# Mutating a nanobody against a Mesorhizobium DUF3768 protein

The target was a DUF3768 domain-containing protein from Mesorhizobium. Its site combined a largely hydrophobic stretch of strands with loops rich in acidic and aromatic residues.

Target sequence: MSRALDGTVIKTRSLNDDLRIHRLGGSIVITSGISALGPSTVRDIISAITAFDGFTSENDPYGEHDCAVMTVSEMKIIWKIDYYDLSRRYHSPGPSDRNVTSRVMTIMRAGEY

Starting nanobody (VHH): QVKLEESGGGLVQAGGSLRLSCAASGSTFFITAMGWFRQAPGKEREFVADIKISSGTTYYADSVKGRFTIYRDNYKNTVYLQMNSLKPEDTAVYYCNAYFIADEKKYWGQGTQVTVSS

Modelled complex:
Amino acid sequence: MSRALDGTVIKTRSLNDDLRIHRLGGSIVITSGISALGPSTVRDIISAITAFDGFTSENDPYGEHDCAVMTVSEMKIIWKIDYYDLSRRYHSPGPSDRNVTSRVMTIMRAGEY
Amino acid sequence: QVKLEESGGGLVQAGGSLRLSCAASGSTFFITAMGWFRQAPGKEREFVADIKISSGTTYYADSVKGRFTIYRDNYKNTVYLQMNSLKPEDTAVYYCNAYFIADEKKYWGQGTQVTVSS
Repeated sequence: MSRALDGTVIKTRSLNDDLRIHRLGGSIVITSGISALGPSTVRDIISAITAFDGFTSENDPYGEHDCAVMTVSEMKIIWKIDYYDLSRRYHSPGPSDRNVTSRVMTIMRAGEY
Repeated sequence: QVKLEESGGGLVQAGGSLRLSCAASGSTFFITAMGWFRQAPGKEREFVADIKISSGTTYYADSVKGRFTIYRDNYKNTVYLQMNSLKPEDTAVYYCNAYFIADEKKYWGQGTQVTVSS
């Protein structure tokens, strides 16, 4: 069971879902390990991330919908949204405030770490 | 591999303060949350506080709300637990933990002793 959510977390989730589902409000970056799979496989991975609905109290206890590990075409991949300030050098001062946040979703293979 | 090192424990009189630190090293990119549990002698390990690394969102056990503050370093893979208004019942070994999304499991530090004398 997720923890009780305040309005800031609910707003952050909404902004993350906008990026993940609608490609709005941020940047999507893929690693060389993902890029090397070829454009058709990359499209399949991005489509699977858009459709992902496997958030649980264990993997997303804060309810931000900001990251997950998942299997696509028998490959284990990870996507993760990070919140930077507008310079992209530091943490965002307010992840629920799009005006002060540069939101970046990175997609990578699980074994790249 | 993720390695966690706690520091800052010690002996303090009731009403006093301590700050615990937990530094993460190794494959830290996939750490999504860090936090603290504690274990008093003869008791089960209990949750104290945690923080979502990306957002800074925090959650506290009821027994420590208002007295303890968890926060992250903006520039390091380090979290801190500021413990104020300490009570003898806060005496325990405090364990840092980190959730590693790639493995979907928690990693644990070695623990640091906090002793609060009356």

Numbering is sequential along each chain, not by an antibody scheme. Initially, the binder's CDR1 lay against target Ile78 and Met108, CDR2 met target Tyr62, Glu64 and Asp66, and CDR3 reached target Ala68, Val69 and Lys76. Each step mutated the incumbent, the best design so far. All structures and outcomes here were predicted by a model, and none was verified by experiment.

## Step 1: p.Phe30Ile/p.Lys52Trp

The pair p.Phe30Ile/p.Lys52Trp ranked lower than the starting design. Binder Phe30 had rested on target Ile78, Met108 and Tyr113, and Lys52 had formed a salt bridge with target Asp66. The nanobody now adopted a different pose, with Ile30 against target Tyr84, Arg89, Tyr90 and His91, and Trp52 against target Thr31, Thr106 and Met108. Losing the ring, the charge or both may have undermined the original placement.

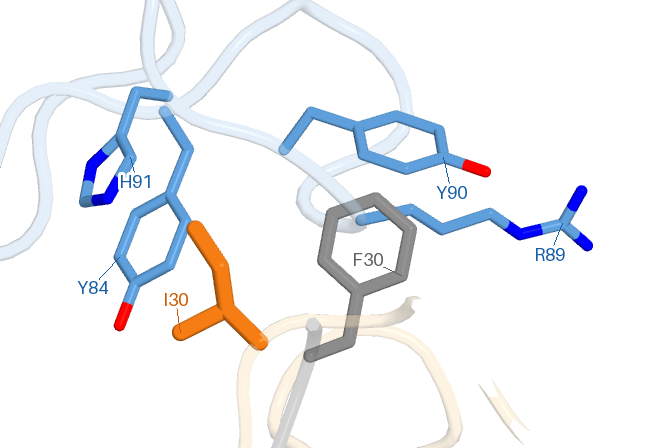
The p.Phe30Ile mutation near target Tyr84, Arg89, Tyr90 and His91, with the old binder laid onto the new pose (old side chain gray, new orange, target residues blue). Each close-up shows one of several predicted models, with close polar atoms joined by dashes; only those that persist from model to model count as bonds in the text.

## Step 2: p.Ser55Asp/p.Thr57Lys/p.Ala102Val

Together, p.Ser55Asp/p.Thr57Lys/p.Ala102Val were predicted to be severely damaging. Binder Ser55 had hydrogen-bonded to target Glu64, whereas Asp55 put a negative charge beside that carboxylate, probably causing repulsion. Binder Ser54 also lost its bond to target Asp66. Lys57 gained a salt bridge to target Asp6 and Val102 reached target Ile78 and Ala110, without rescuing the design.

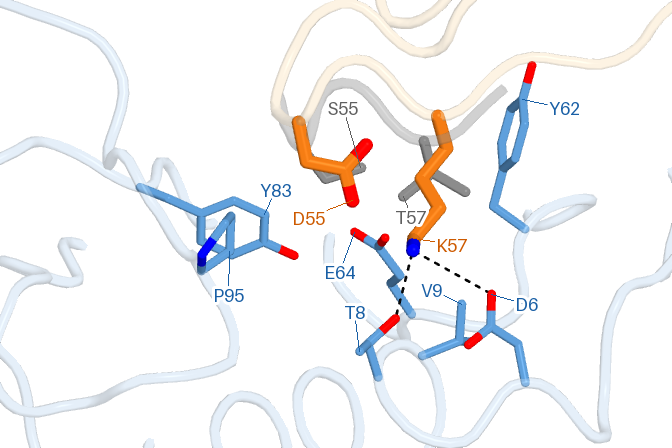
The p.Ser55Asp/p.Thr57Lys mutations with target Asp6, Val9, Tyr62, Glu64 and Tyr83.

## Step 3: p.Phe100Ala/p.Ile101Met

In CDR3, p.Phe100Ala/p.Ile101Met was computed to be unfavorable. Neither residue at position 100 engaged the target consistently. Met101 spread over target Cys67, Ala68 and Val69, where isoleucine had met Ala68, while binder Thr32 lost target Cys67. These contacts did not clearly explain the decline.

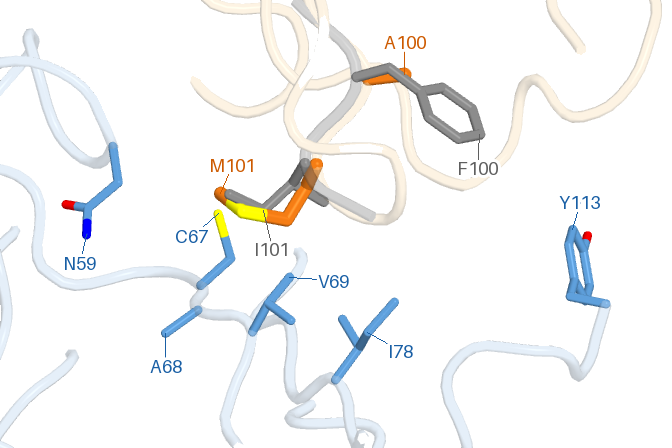
The p.Phe100Ala/p.Ile101Met mutations near target Cys67, Ala68, Val69 and Tyr113.

## Step 4: p.Tyr59Phe/p.Asp103Val/p.Glu104Thr

The prediction for p.Tyr59Phe/p.Asp103Val/p.Glu104Thr was neutral, so the starting design remained the incumbent. Binder Phe59 kept a ring against target Arg3 and also met target Tyr62. Val103 settled on target Val69 and Tyr113 as position 104 let go of Val69. The pose shifted, and gains and losses apparently balanced.

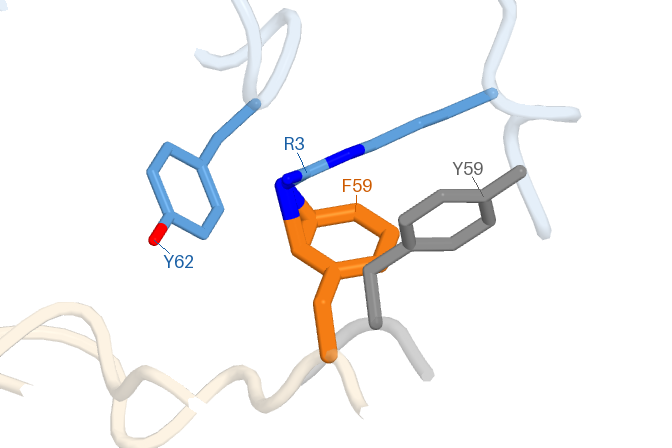
The p.Tyr59Phe mutation beside target Arg3 and Tyr62.

## Step 5: p.Thr57Ser

The single mutation p.Thr57Ser ranked higher and gave a new incumbent. Like threonine, this CDR2 serine leaned on target Tyr62, but the backbones of binder Ser57 and Tyr59 now also hydrogen-bonded to that residue. Removing the branching methyl group probably let CDR2 fit more closely around the target tyrosine.

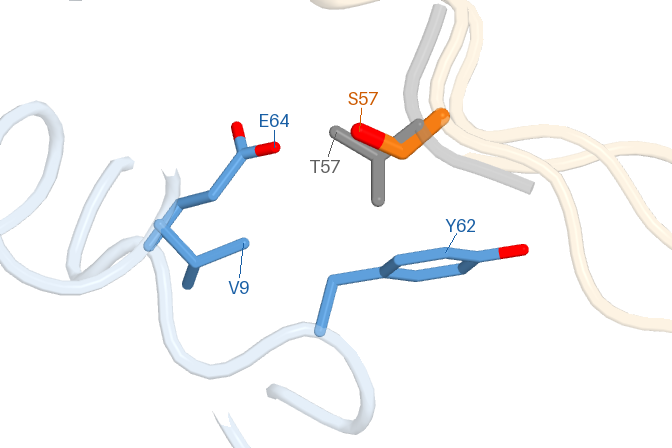
The p.Thr57Ser mutation with target Val9, Tyr62 and Glu64.

## Step 6: p.Phe29His/p.Tyr99Leu/p.Ala102Leu

With p.Phe29His/p.Tyr99Leu/p.Ala102Leu, the design ranked far lower than the new incumbent. Binder His29 exchanged phenylalanine's packing against target Lys80 and Met108 for a backbone bond to Lys80, and position 99 moved from target Asn59 to Pro61. Leu102 contacted target Ile78 and Ala110 but lacked alanine's backbone bond to target Lys76. The bonds gained in step 5 also vanished, suggesting a disturbance that extended to CDR2.

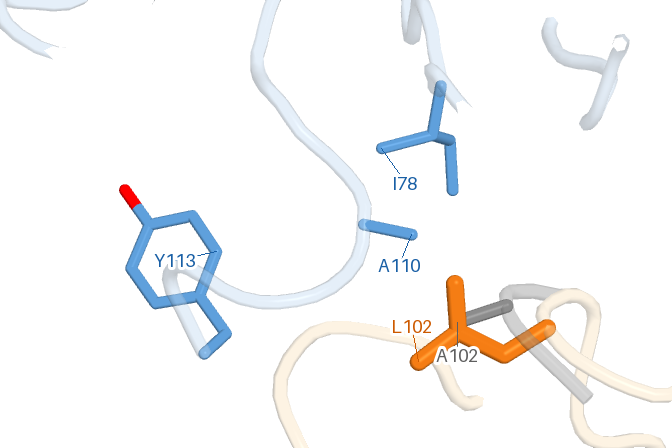
The p.Ala102Leu mutation near target Ile78, Ala110 and Tyr113.

## Step 7: p.Thr32Arg/p.Asp50Glu/p.Phe100Leu

The combination p.Thr32Arg/p.Asp50Glu/p.Phe100Leu was predicted to be deleterious. Binder Glu50 retained aspartate's charge but lost its salt bridge to target Arg3 and its backbone bond to target Tyr62. Binder Ser57 and Tyr59 lost their bonds to Tyr62 too. Arg32 reached the backbone of target Asn59, while Leu100 found no lasting partner. Extra length at position 32 or 50 may have displaced CDR2.

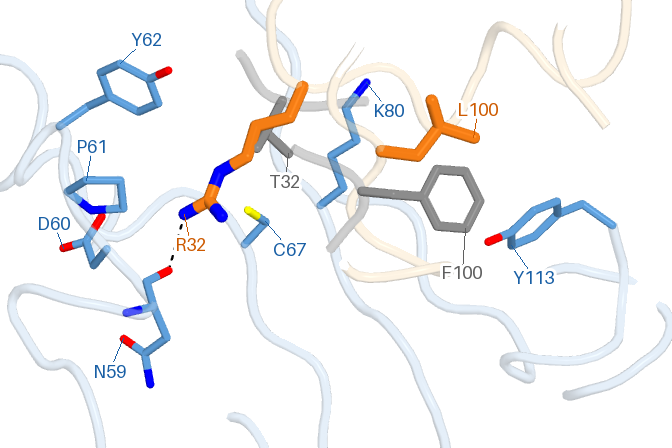
The p.Thr32Arg/p.Phe100Leu mutations with target Asn59, Tyr62, Cys67 and Tyr113.

## Step 8: p.Thr32Lys/p.Phe100Ile/p.Ala102Leu

A strongly unfavorable result was computed for p.Thr32Lys/p.Phe100Ile/p.Ala102Leu. Binder Lys32 bonded to the backbone of target Asn59, and Ile100 grazed target Tyr113. Leu102 again traded the bond to target Lys76 for hydrophobic contacts, while binder Asp50 and Ser57 lost backbone bonds to target Tyr62. The added bulk seemed to cost more than it supplied.

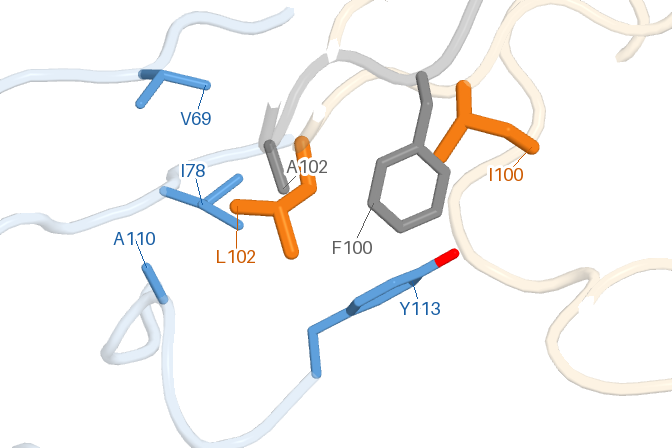
The p.Phe100Ile/p.Ala102Leu mutations beside target Val69, Ile78, Ala110 and Tyr113.

## Step 9: p.Ser54Gly/p.Tyr99Trp

The pair p.Ser54Gly/p.Tyr99Trp was predicted to be tolerated, leaving the incumbent in place. Binder Ser54 had rested against target Tyr83, whereas glycine only brushed it and target His91. Position 99 gave up target Asn59 for a faint touch on Glu58, and binder Thr32 gained target Lys80. Neither original contact appeared essential.

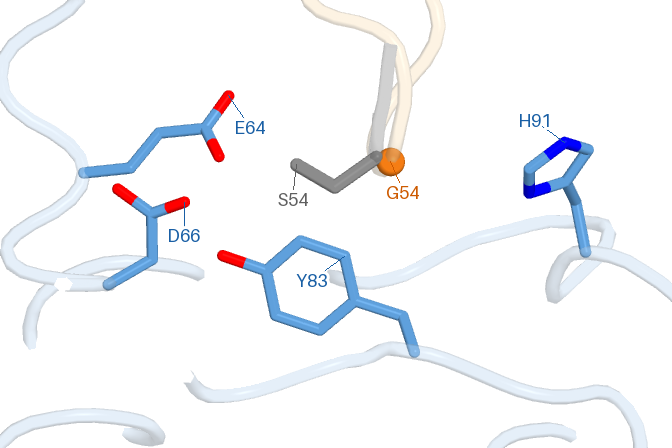
The p.Ser54Gly mutation with target Glu64, Asp66, Tyr83 and His91.

## Step 10: p.Thr32Lys/p.Ala102Ser

The p.Thr32Lys/p.Ala102Ser variant ranked far lower. Binder Lys32 left target Cys67 for the backbone of Asn59, Ser102 lacked the backbone bond to target Lys76, and binder Asp50 and Ser57 again loosened around target Tyr62. Serine is small, so bulk at position 102 could not explain every such decline; the long, positive residue at 32 was also a suspect.

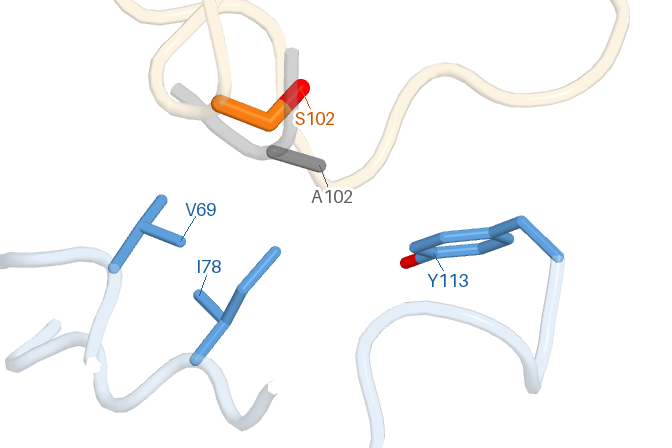
The p.Ala102Ser mutation near target Val69, Ile78 and Tyr113.

## Step 11: p.Ser55Arg/p.Thr58Phe

In CDR2, p.Ser55Arg/p.Thr58Phe was predicted to be highly deleterious. Arg55 replaced serine's hydrogen bond to target Glu64 with a salt bridge and reached target Thr8, Val9, Thr12 and Pro95. Position 58 skimmed target Tyr62 before and after. However, binder Asp50 and Ser57 lost their backbone bonds to Tyr62, which may have outweighed the complementary charge.

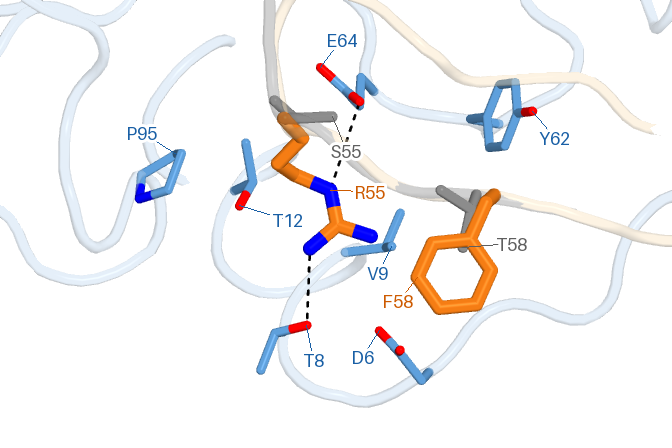
The p.Ser55Arg/p.Thr58Phe mutations with target Thr8, Val9, Thr12, Tyr62, Glu64 and Pro95.

## Step 12: p.Phe29Ala/p.Ile101Tyr

Introducing p.Phe29Ala/p.Ile101Tyr was computed to be unfavorable. Binder Ala29 made a backbone bond to target Lys80 but lost the ring's packing there and on Met108. Tyr101 left target Ala68, extended along the target loop from Asn59 to Tyr62 and hydrogen-bonded to Asp66. It may have crowded CDR2, since binder Asp50 and Ser57 lost backbone bonds to target Tyr62.

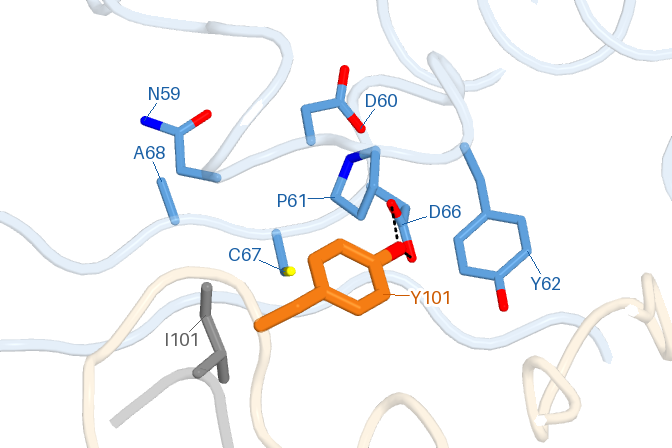
The p.Ile101Tyr mutation among target Asn59, Asp60, Pro61, Tyr62, Asp66 and Cys67.

## Step 13: p.Asp50Tyr/p.Tyr99Trp

The prediction for p.Asp50Tyr/p.Tyr99Trp was severely damaging. Binder Asp50 had paired with target Arg3 and hydrogen-bonded to target Tyr62; its replacement made only glancing contact with Tyr62. Binder Ser57 and Tyr59 lost their bonds there as well, and Trp99 had no stable partner. Because Trp99 had been tolerated in step 9, position 50 was the likelier cause.

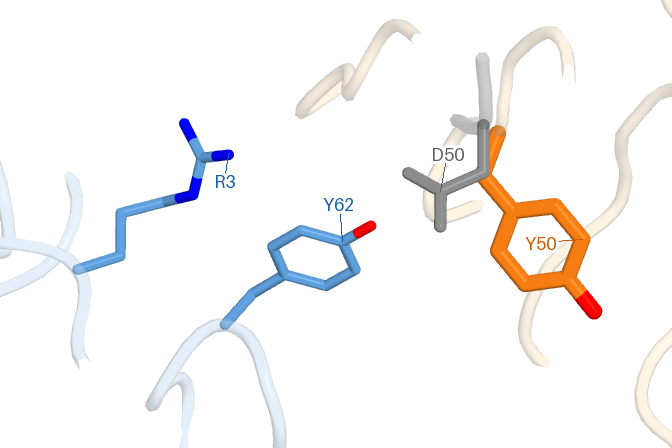
The p.Asp50Tyr mutation beside target Arg3 and Tyr62.

## Step 14: p.Phe30Gln/p.Ser54Thr

With p.Phe30Gln/p.Ser54Thr, the design ranked about level with the incumbent and was not retained. Binder Gln30 stayed against target Ile78 and hydrogen-bonded to the backbones of target Ala110 and Tyr113, plausibly compensating for the lost aromatic packing. Thr54 lay against target Tyr83, as serine had.

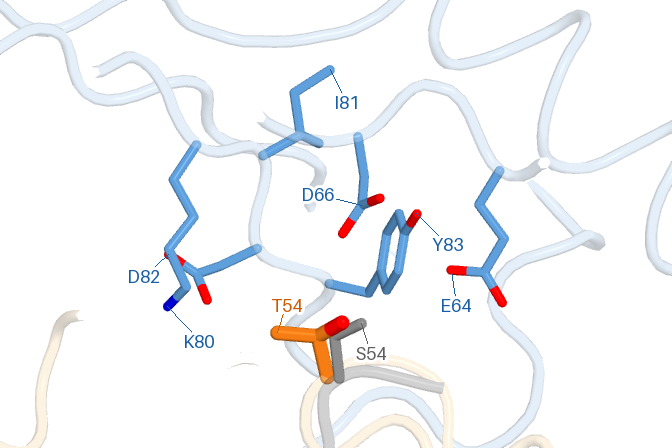
The p.Ser54Thr mutation near target Glu64, Asp66, Lys80 and Tyr83.

## Step 15: p.Thr32Ser/p.Ala33Tyr/p.Glu104Gln

The set p.Thr32Ser/p.Ala33Tyr/p.Glu104Gln was predicted to be beneficial and was carried forward. Binder Ala33 had made no consistent contact, but Tyr33 lay against target Pro61 and hydrogen-bonded to the backbone of target Glu58, which binder Tyr99 now also met. Ser32 only brushed target Asn59 and Cys67, and Gln104 stayed on target Val69. The tyrosine, with a ring suited to stacking on proline, offered the simplest explanation, although no variant isolated it.

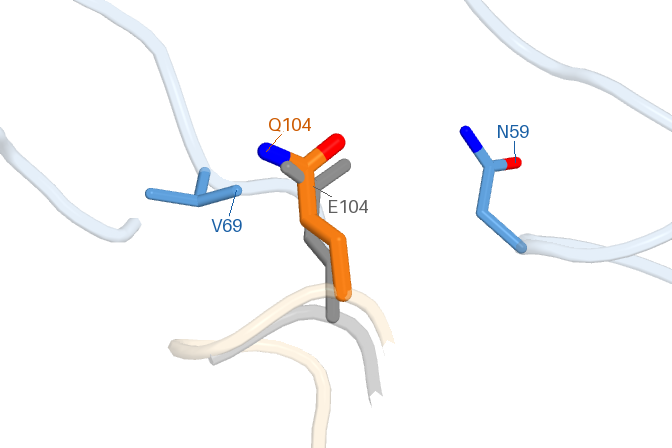
The p.Glu104Gln mutation with target Asn59 and Val69.

## Step 16: p.Ser54Gly/p.Phe100Ser

Added to that incumbent, p.Ser54Gly/p.Phe100Ser ranked higher and was kept. Binder Gly54 gave up serine's hydrogen bond to target Asp66 and most of its contact with target Tyr83, while position 100 still had no steady partner. Some packing elsewhere was lost too, so the contacts did not explain the gain. Gly54 had been part of a neutral pair in step 9, and neither mutation could be credited alone.

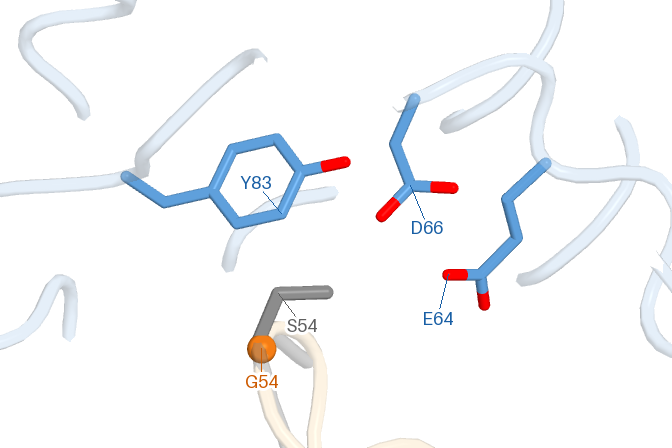
The p.Ser54Gly mutation beside target Glu64, Asp66 and Tyr83.

## The final design

The best design came from step 16 and carried p.Thr32Ser/p.Ala33Tyr/p.Ser54Gly/p.Thr57Ser/p.Phe100Ser/p.Glu104Gln. It ranked far higher than the start, and its interface was predicted with confidence.

Final sequence: QVKLEESGGGLVQAGGSLRLSCAASGSTFFISYMGWFRQAPGKEREFVADIKIGSGSTYYADSVKGRFTIYRDNYKNTVYLQMNSLKPEDTAVYYCNAYSIADQKKYWGQGTQVTVSS

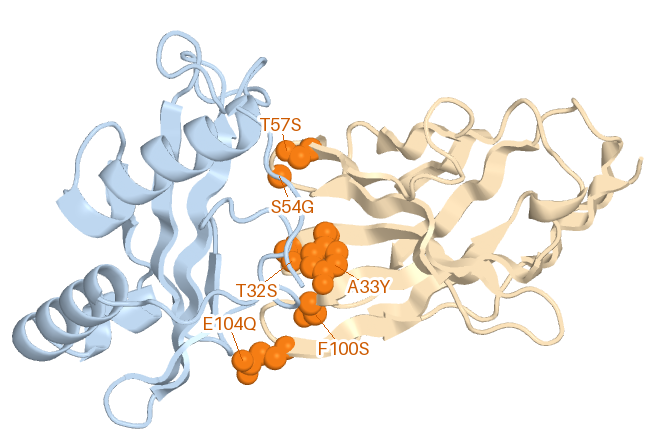
The whole final complex, with the target pale blue, the binder pale orange and side chains that differ from the start as orange spheres.

## What the predictions favored

Above all, the predictions favored a close fit of CDR2 around target Tyr62, with backbone hydrogen bonds from binder Asp50, Ser57 and Tyr59. Serine at 57 was the only improvement isolated, and every later variant that ranked lower lost its bond to Tyr62. The preferred surroundings were a short acid at binder position 50 for target Arg3, lysine at 52 for target Asp66, and a small, neutral hydrogen-bond donor at 55 for target Glu64.

In CDR1, the best design placed tyrosine at 33 against target Glu58 and Pro61, and phenylalanines at 29 and 30 over target Met108 and Tyr113, although glutamine was tolerated at 30. In CDR3, it kept isoleucine at 101 on target Cys67 and Ala68, and alanine at 102 with its backbone bonded to target Lys76. Binder position 54 accepted several small residues, and position 100 needed no ring.

The predictions disfavored designs with long, positive residues at binder position 32, larger residues at 50 or 101, either charge at 55, or replacements for Phe29 or Ala102. These warnings all came from combined mutations, so individual blame remained an inference. Added contacts repeatedly failed to help when the fit around target Tyr62 was lost.